# Side-chain preferences of a minibinder against a Ty1/copia reverse transcriptase domain

A site built from strands, loops and part of a helix presents a binder with mixed chemistry. Aliphatic and aromatic side chains lie beside charged groups and exposed backbone, and covering the former risks taking water away from the latter. The target here was a reverse transcriptase Ty1/copia-type domain-containing protein from Pentapetalae, possibly a single domain of it, and the binder was a 73-residue miniprotein facing it with two helices. Everything said here about structure and binding comes from computational prediction, with nothing measured.

Target sequence: MKDVFEMTDLGLMTYFLGMEITQKKNEIFICQKKYAKEILKKFQLDECKIMNTPMNQKEKFSKEDGADKVDEMHFRSLIGCLMYLTPTRPNILFPVSVLSRFMHCASELHLKATKRVVRYIKGTINYGVRYY

Starting design: GLEEAKYYLRLYRRYARNGIRKMRDYKRLLKKHPDDEYLRGKGEGELHNVAYHTKKARRLTARVERLERELAQ

Computed backbone of the complex, before any changes:
């Protein structure tokens, strides 16, 4: 029995569990470009100004930071969507994990920081993981 | 040498094929349990594992071909 992947490396697979696969002779590229665009539209950030980094390295967050609270369900939805991008964006894993701690008590400052991650994603829309 | 490179080439190809089988199995399980984040994470991890071993096999293929050309000299 022929296995398509045995006849070619990964065979002709182009999609798996929301991840997009591009296979070249010397490179395998895995990304979530379509999903990232969907997140941008869902949260009305598709026209936002981009950011070059997902988080300020020295920024500290607290549960009681004096800022107004935001809608819990909205914040949870945004964090949840960003967690599904971490398989192809390991550099946002730490920022998203930090911000996820505030899902029950999110402030405007937490939401602003989370939207910065989305602005970074817009600026890096073609980002993915390369194996070469 | 050449025989050692061929051994590891077969091994990495076997690892990649086994990983592809696991990807298929996790996808089938996720049809039954579509909200299971653990199963989804396992499937995603196997894709990265398959990509890694496929890359290793490709590099060894090039090395084996080079060594075979040198012996034919």

Each design was made from the running best, initially the starting design, and ranked against it. Target residues are always identified as such, and all other residues belong to the binder.

## The near end of helix 2

The swap G43Y put tyrosine in place of a helix 2 glycine that only grazed target F16 and L17. The design ranked far worse than the running best. It had no reliably modelled pose, so its contacts could not be read. Glycine lets a helix lie very close to its partner, and there was probably no room for a ring.

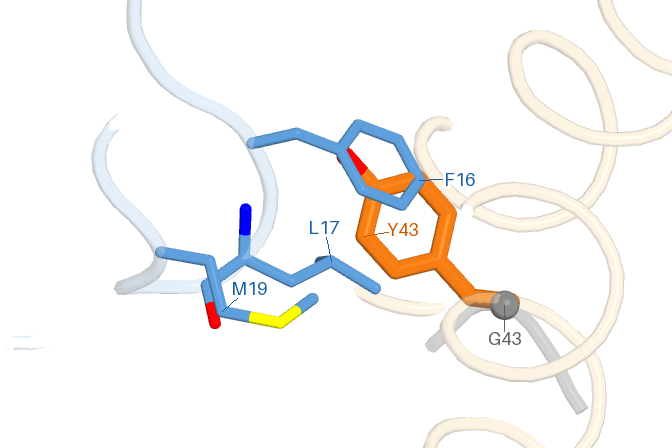
G43Y laid onto the earlier design's pose near target F16, L17 and M19, with the old residue gray, the new one orange and target residues blue. The close-ups each come from a single predicted structure, whose polar contacts are dashed; the text counts only contacts that most of the models share.

One turn earlier, R40Y replaced an arginine that rested against target Y84. Predicted binding was reduced, and the binder could not be placed with confidence. A rigid ring may have fitted this edge less easily than the flexible arginine chain.

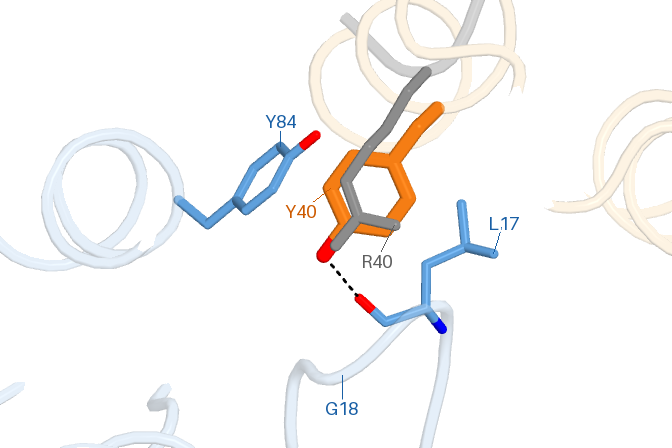
R40Y beside target L17, G18 and Y84.

## Helix 1 beside the target loop

On helix 1, I20F enlarged an isoleucine that made only glancing contact with target D9. The swap was predicted to be tolerated, without displacing the running best. F20 lay against target M7, and elsewhere K55 reached target E27, but these added contacts apparently counted for little.

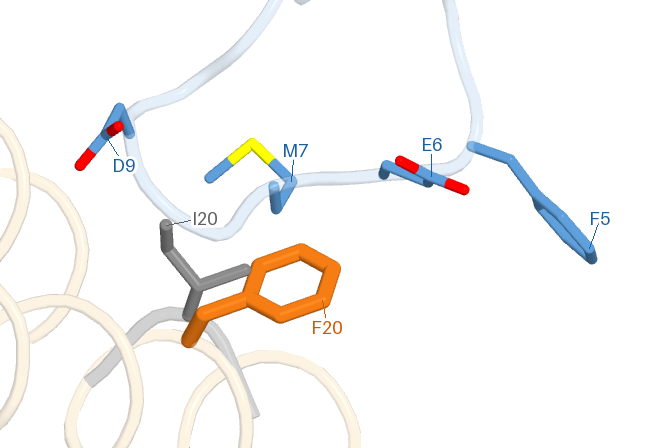
I20F with target F5, E6, M7 and D9.

I20L exchanged the same isoleucine, at the fringe of target D9, for its isomer. Predicted binding was essentially unchanged. The leucine settled against target D9 and L10, and the lack of any benefit suggested a peripheral position.

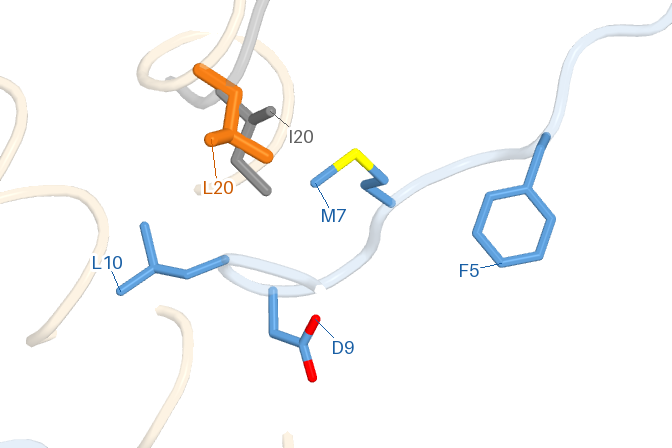
I20L with target F5, M7, D9 and L10.

## Helix 2 along the target strands

I20E/A51L placed an acid at the position skirting target D9 and enlarged a helix 2 alanine that sat against target I28 and Y131. This design underperformed badly in silico and gave no dependable pose. Repulsion from target D9 and crowding against the strands were both plausible, but the paired swaps could not be separated.

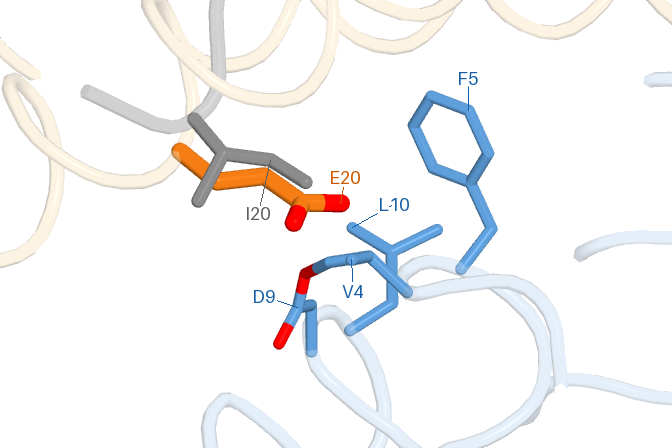
I20E near target V4, F5, D9 and L10.

In T54L/R59L, leucines replaced a threonine touching target D9 and I28 and an arginine hydrogen-bonded to the backbone of target Y132. The design ranked about level with the running best and was not kept. L54 met target L10 and I28, whereas L59 found no lasting partner. R58 also lost its hydrogen bond to target Q23 and came against target N26. Gains and losses may have cancelled, or each may have been minor.

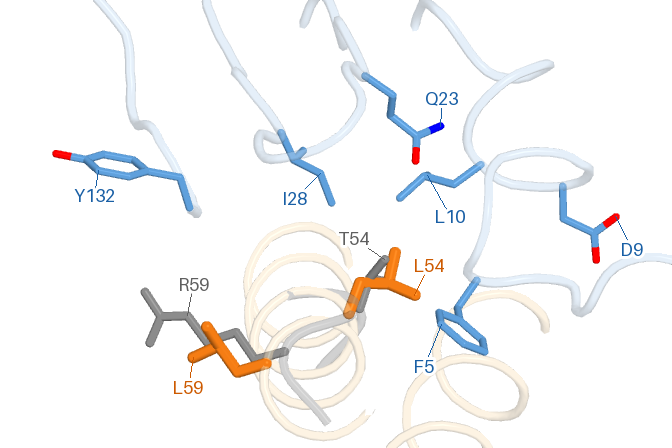
T54L/R59L with target D9, L10, Q23, I28 and Y132.

R58T shortened an arginine that lay against target D9 and I28 and hydrogen-bonded to target Q23 and the backbone of target K24. The swap was predicted to be severely damaging. No trustworthy pose emerged. Threonine was probably too short to reach those polar partners, and its branched side chain is also less favorable in a helix.

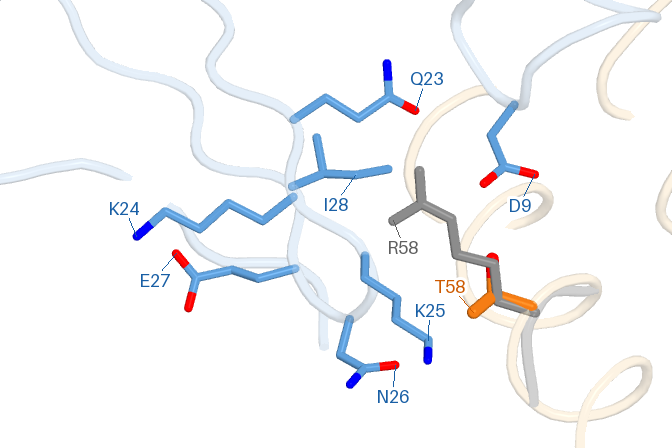
R58T laid onto the earlier design's pose, with target D9, Q23, K24 and I28.

## The patch around target L17, M19 and Y84

R40F/G43Y introduced aromatic rings at the arginine contacting target Y84 and at the glycine just within reach of target F16 and L17. Predicted binding was greatly reduced, and the binder's placement was uncertain. G43Y alone had been enough for a loss of this kind, so little could be concluded about F40.

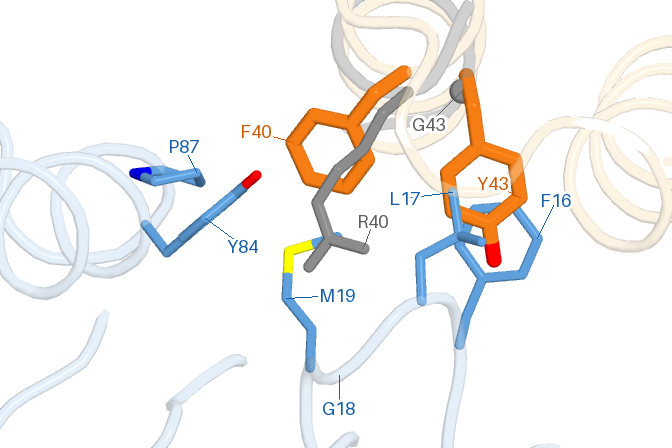
R40F/G43Y laid onto the earlier design's pose, with target F16, L17, M19 and Y84.

E44I replaced a glutamate lying against target M19 and P87. The design outperformed the start by a wide margin in silico and became the running best. I44 kept both contacts and added target L17. A carboxylate is costly to strip of water among nonpolar neighbors, so isoleucine probably removed that penalty while filling the patch more snugly.

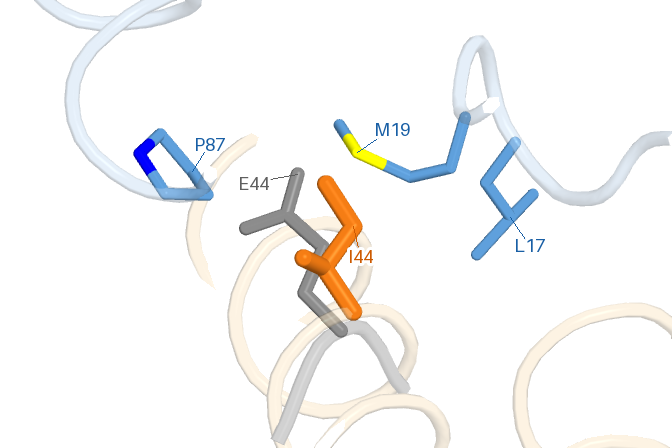
E44I among target L17, M19 and P87.

## The interface rim near target Y131 and D9

With I44 in place, Y52L/K55M changed a tyrosine touching target Y131 and a lysine lying along target Y131 and Y132. The pair was predicted to boost binding, and both swaps were carried forward in the new running best. L52 still met target Y131, while M55 spread across target N26, E27 and I28 as well as both tyrosines. Elsewhere, M23 gained contact with target L10 and R59 with target Y132, and E37 no longer leaned on target Y84. A better nonpolar fit at the rim was a reasonable explanation, although neither swap could be credited alone.

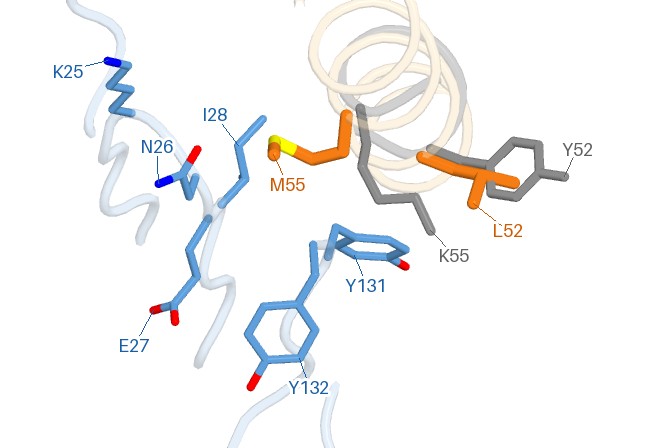
Y52L/K55M with target N26, E27, I28, Y131 and Y132.

Back on helix 1, I20R replaced an isoleucine that now rested on target D9 and L10. The ranking hardly moved, and the running best stood. R20 touched target D9 and hydrogen-bonded to its backbone but no longer met target L10. A hydrogen bond at an edge competes with water, which may be why it brought no advantage.

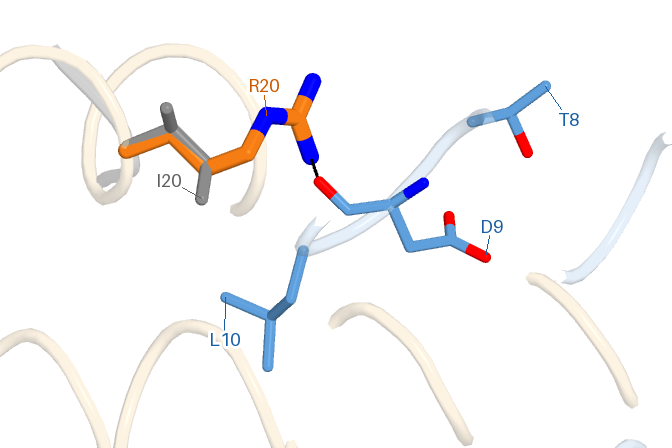
I20R beside target T8, D9 and L10.

M55A trimmed the methionine spanning target N26, E27, I28, Y131 and Y132. The swap was predicted to be tolerated, though it was not adopted. A55 retained only the two tyrosines, M23 and L47 lost touch with target L10, and R58 lost its bond to the backbone of target K24. The reach of methionine thus seemed dispensable, and the earlier gain may have come from removing the lysine or from Y52L.

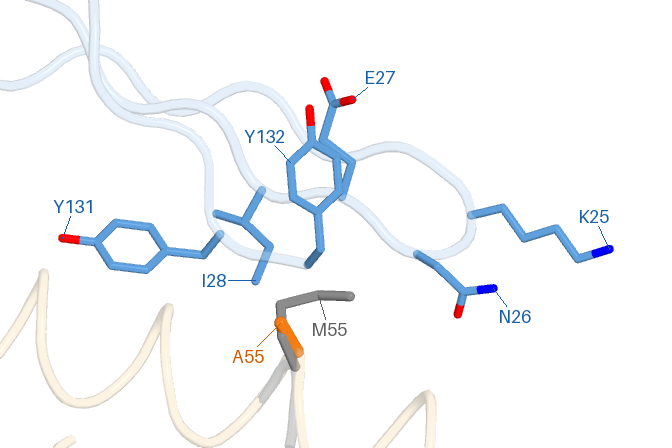
M55A with target N26, E27, I28, Y131 and Y132.

## The middle and far end of helix 2

H48W enlarged a histidine that nestled against target I30, V129 and Y131 and hydrogen-bonded to that tyrosine. It was predicted to diminish binding. W48 contacted target I30, P87 and Y131 but had neither the hydrogen bond nor the contact with target V129. E37 returned to target Y84, and M23 left target L10. Histidine probably combined size and polarity in a way the larger ring could not match.

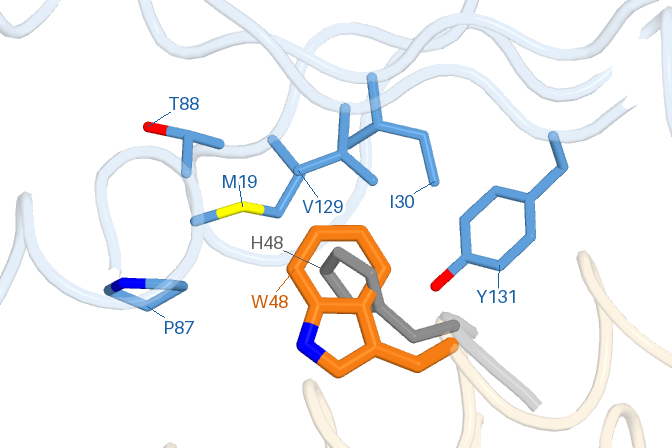
H48W among target I30, P87, V129 and Y131.

H48K/M55K put lysines in place of the histidine bonded to target Y131 and the methionine covering target N26 to I28 and both nearby tyrosines. The design ranked worse than the running best. K48 hydrogen-bonded to the backbone of target P87 but gave up the strand contacts, and K55 reached only target Y131 and Y132. M23 and R59 lost packing against target L10 and Y132 respectively, while E37 regained target Y84. Either charge may have been poorly suited to these largely nonpolar surroundings.

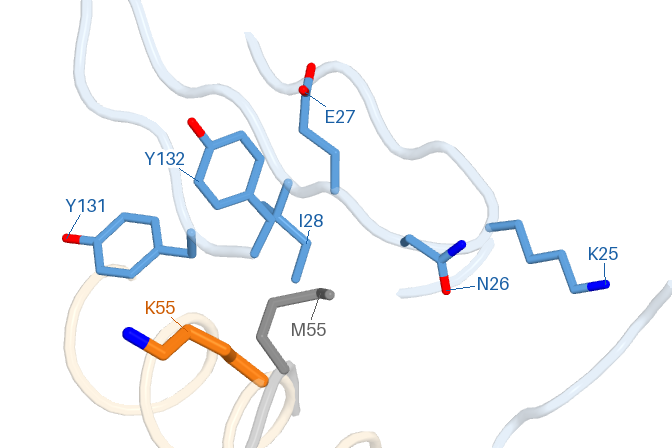
M55K with target N26, E27, I28, Y131 and Y132.

M55R/R58Y altered that same broadly contacting methionine together with the arginine bonded to the backbone of target K24. It underperformed in silico. R55 touched only target Y131 and Y132, Y58 lay against target V4 and N26 without the backbone bond, and R59 no longer rested on target Y132. The cause could have been the charge at 55, the missing polar contact at 58, or both.

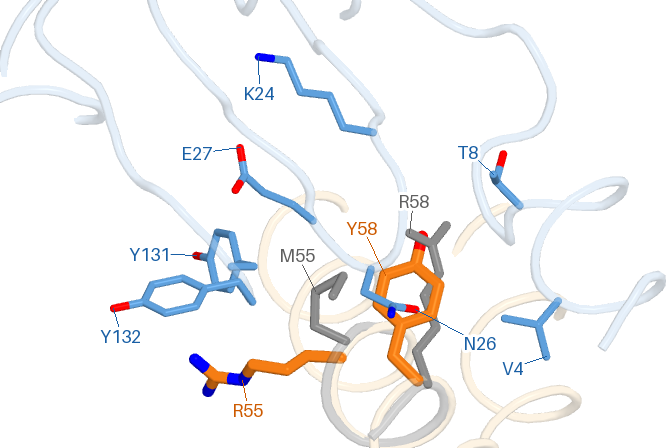
M55R/R58Y with target V4, K24, N26, Y131 and Y132.

## The flanking loops and the strand face

I20M/R40L replaced the isoleucine on target D9 and L10 and an arginine that by now only brushed target L17 and Y84. Predicted binding was about the same, and neither swap was retained. M20 kept the same partners, and L40 sat more firmly against target L17 and Y84. Arginine therefore appeared unnecessary at 40 in this background, despite the earlier loss with tyrosine.

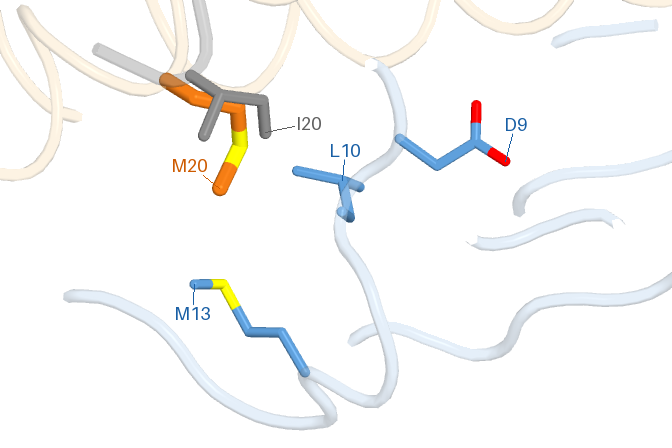
I20M beside target D9, L10 and M13.

K27R/A51E changed a helix 1 lysine lying on target F16 and the alanine facing target I28 and Y131. The combination was predicted to diminish binding sharply. R27 stayed on target F16, while E51 pressed against target I28, I30 and Y131, and H48 lost contact with target I30. Burial of a larger, charged residue at 51 seemed the likelier cause, though K27R was not tested separately.

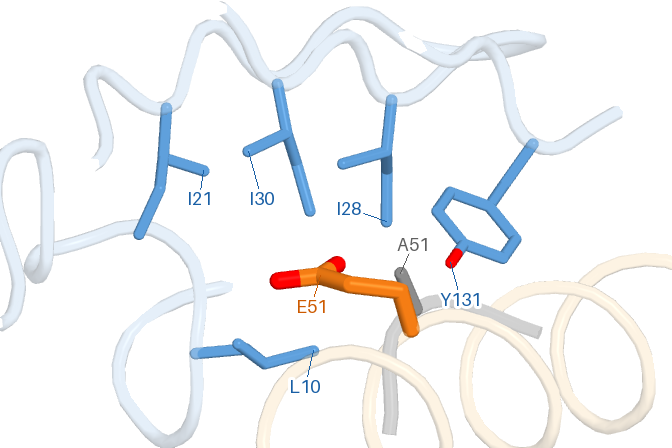
A51E among target L10, I21, I28, I30 and Y131.

R58H exchanged the arginine bonded to the backbone of target K24 for histidine. This design ranked alongside the running best, which stayed in place. H58 formed hydrogen bonds to the backbone of target K25 and to target N26. Taken with the threonine and tyrosine variants, this suggested that a hydrogen bond to this turn of the target mattered more than arginine itself, although the backgrounds were not all the same.

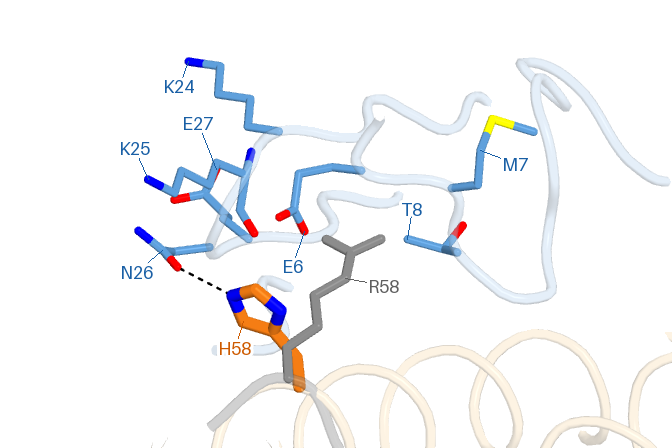
R58H near target K24, K25, N26 and E27.

A51F placed a phenyl ring on the alanine seated against target I28 and Y131. Predicted binding was much reduced. F51 touched target M7, L10, I21, I28, I30 and Y131, and E37 regained target Y84. However, L47 parted from target L10, T54 from target I28 and M55 from target E27. The ring probably wedged the helix away from the strands, gaining contacts at its neighbors' expense. Such crowding would also fit the designs carrying leucine or glutamate here.

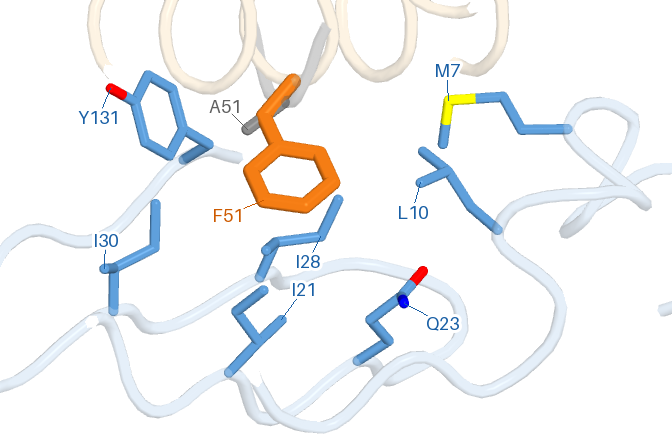
A51F among target M7, L10, I21, I28, I30 and Y131.

## The whole interface

The best design overall was E44I/Y52L/K55M, which ranked far better than the start and had a confidently predicted interface.

Final design: GLEEAKYYLRLYRRYARNGIRKMRDYKRLLKKHPDDEYLRGKGIGELHNVALHTMKARRLTARVERLERELAQ

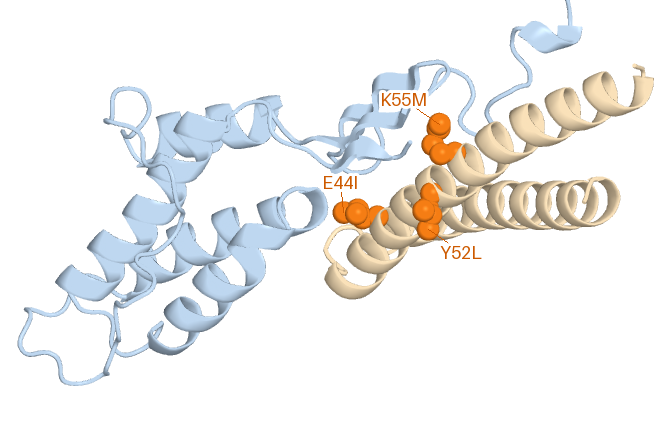
The final complex, with the target pale blue, the binder pale orange and the side chains of E44I/Y52L/K55M as orange spheres.

The predictions favored a closely seated, mostly nonpolar face on helix 2. The clearest gain came from an aliphatic side chain at 44, against target L17, M19 and P87. Histidine was preferred at 48, where it both packed and hydrogen-bonded to target Y131, and the small G43 and A51 appeared to let the helix lie close. L47 and V50, with M23, K27 and L30 on helix 1, covered much of the remaining nonpolar surface, though none was varied alone.

At the rim, the predictions favored leucine at 52 together with an uncharged residue at 55, either methionine or alanine. Position 58 was best served by arginine or histidine, each able to hydrogen-bond near target K24 to N26. Position 20 accepted varied side chains, and 40 accepted leucine in the improved background. The changes to avoid, by these predictions, were added bulk at 43 or 51, an acid at 44 and probably at 51, tyrosine at 40, tryptophan at 48 and threonine at 58. Positive charge at 48 or 55 was also suspect, but was assessed only in paired swaps.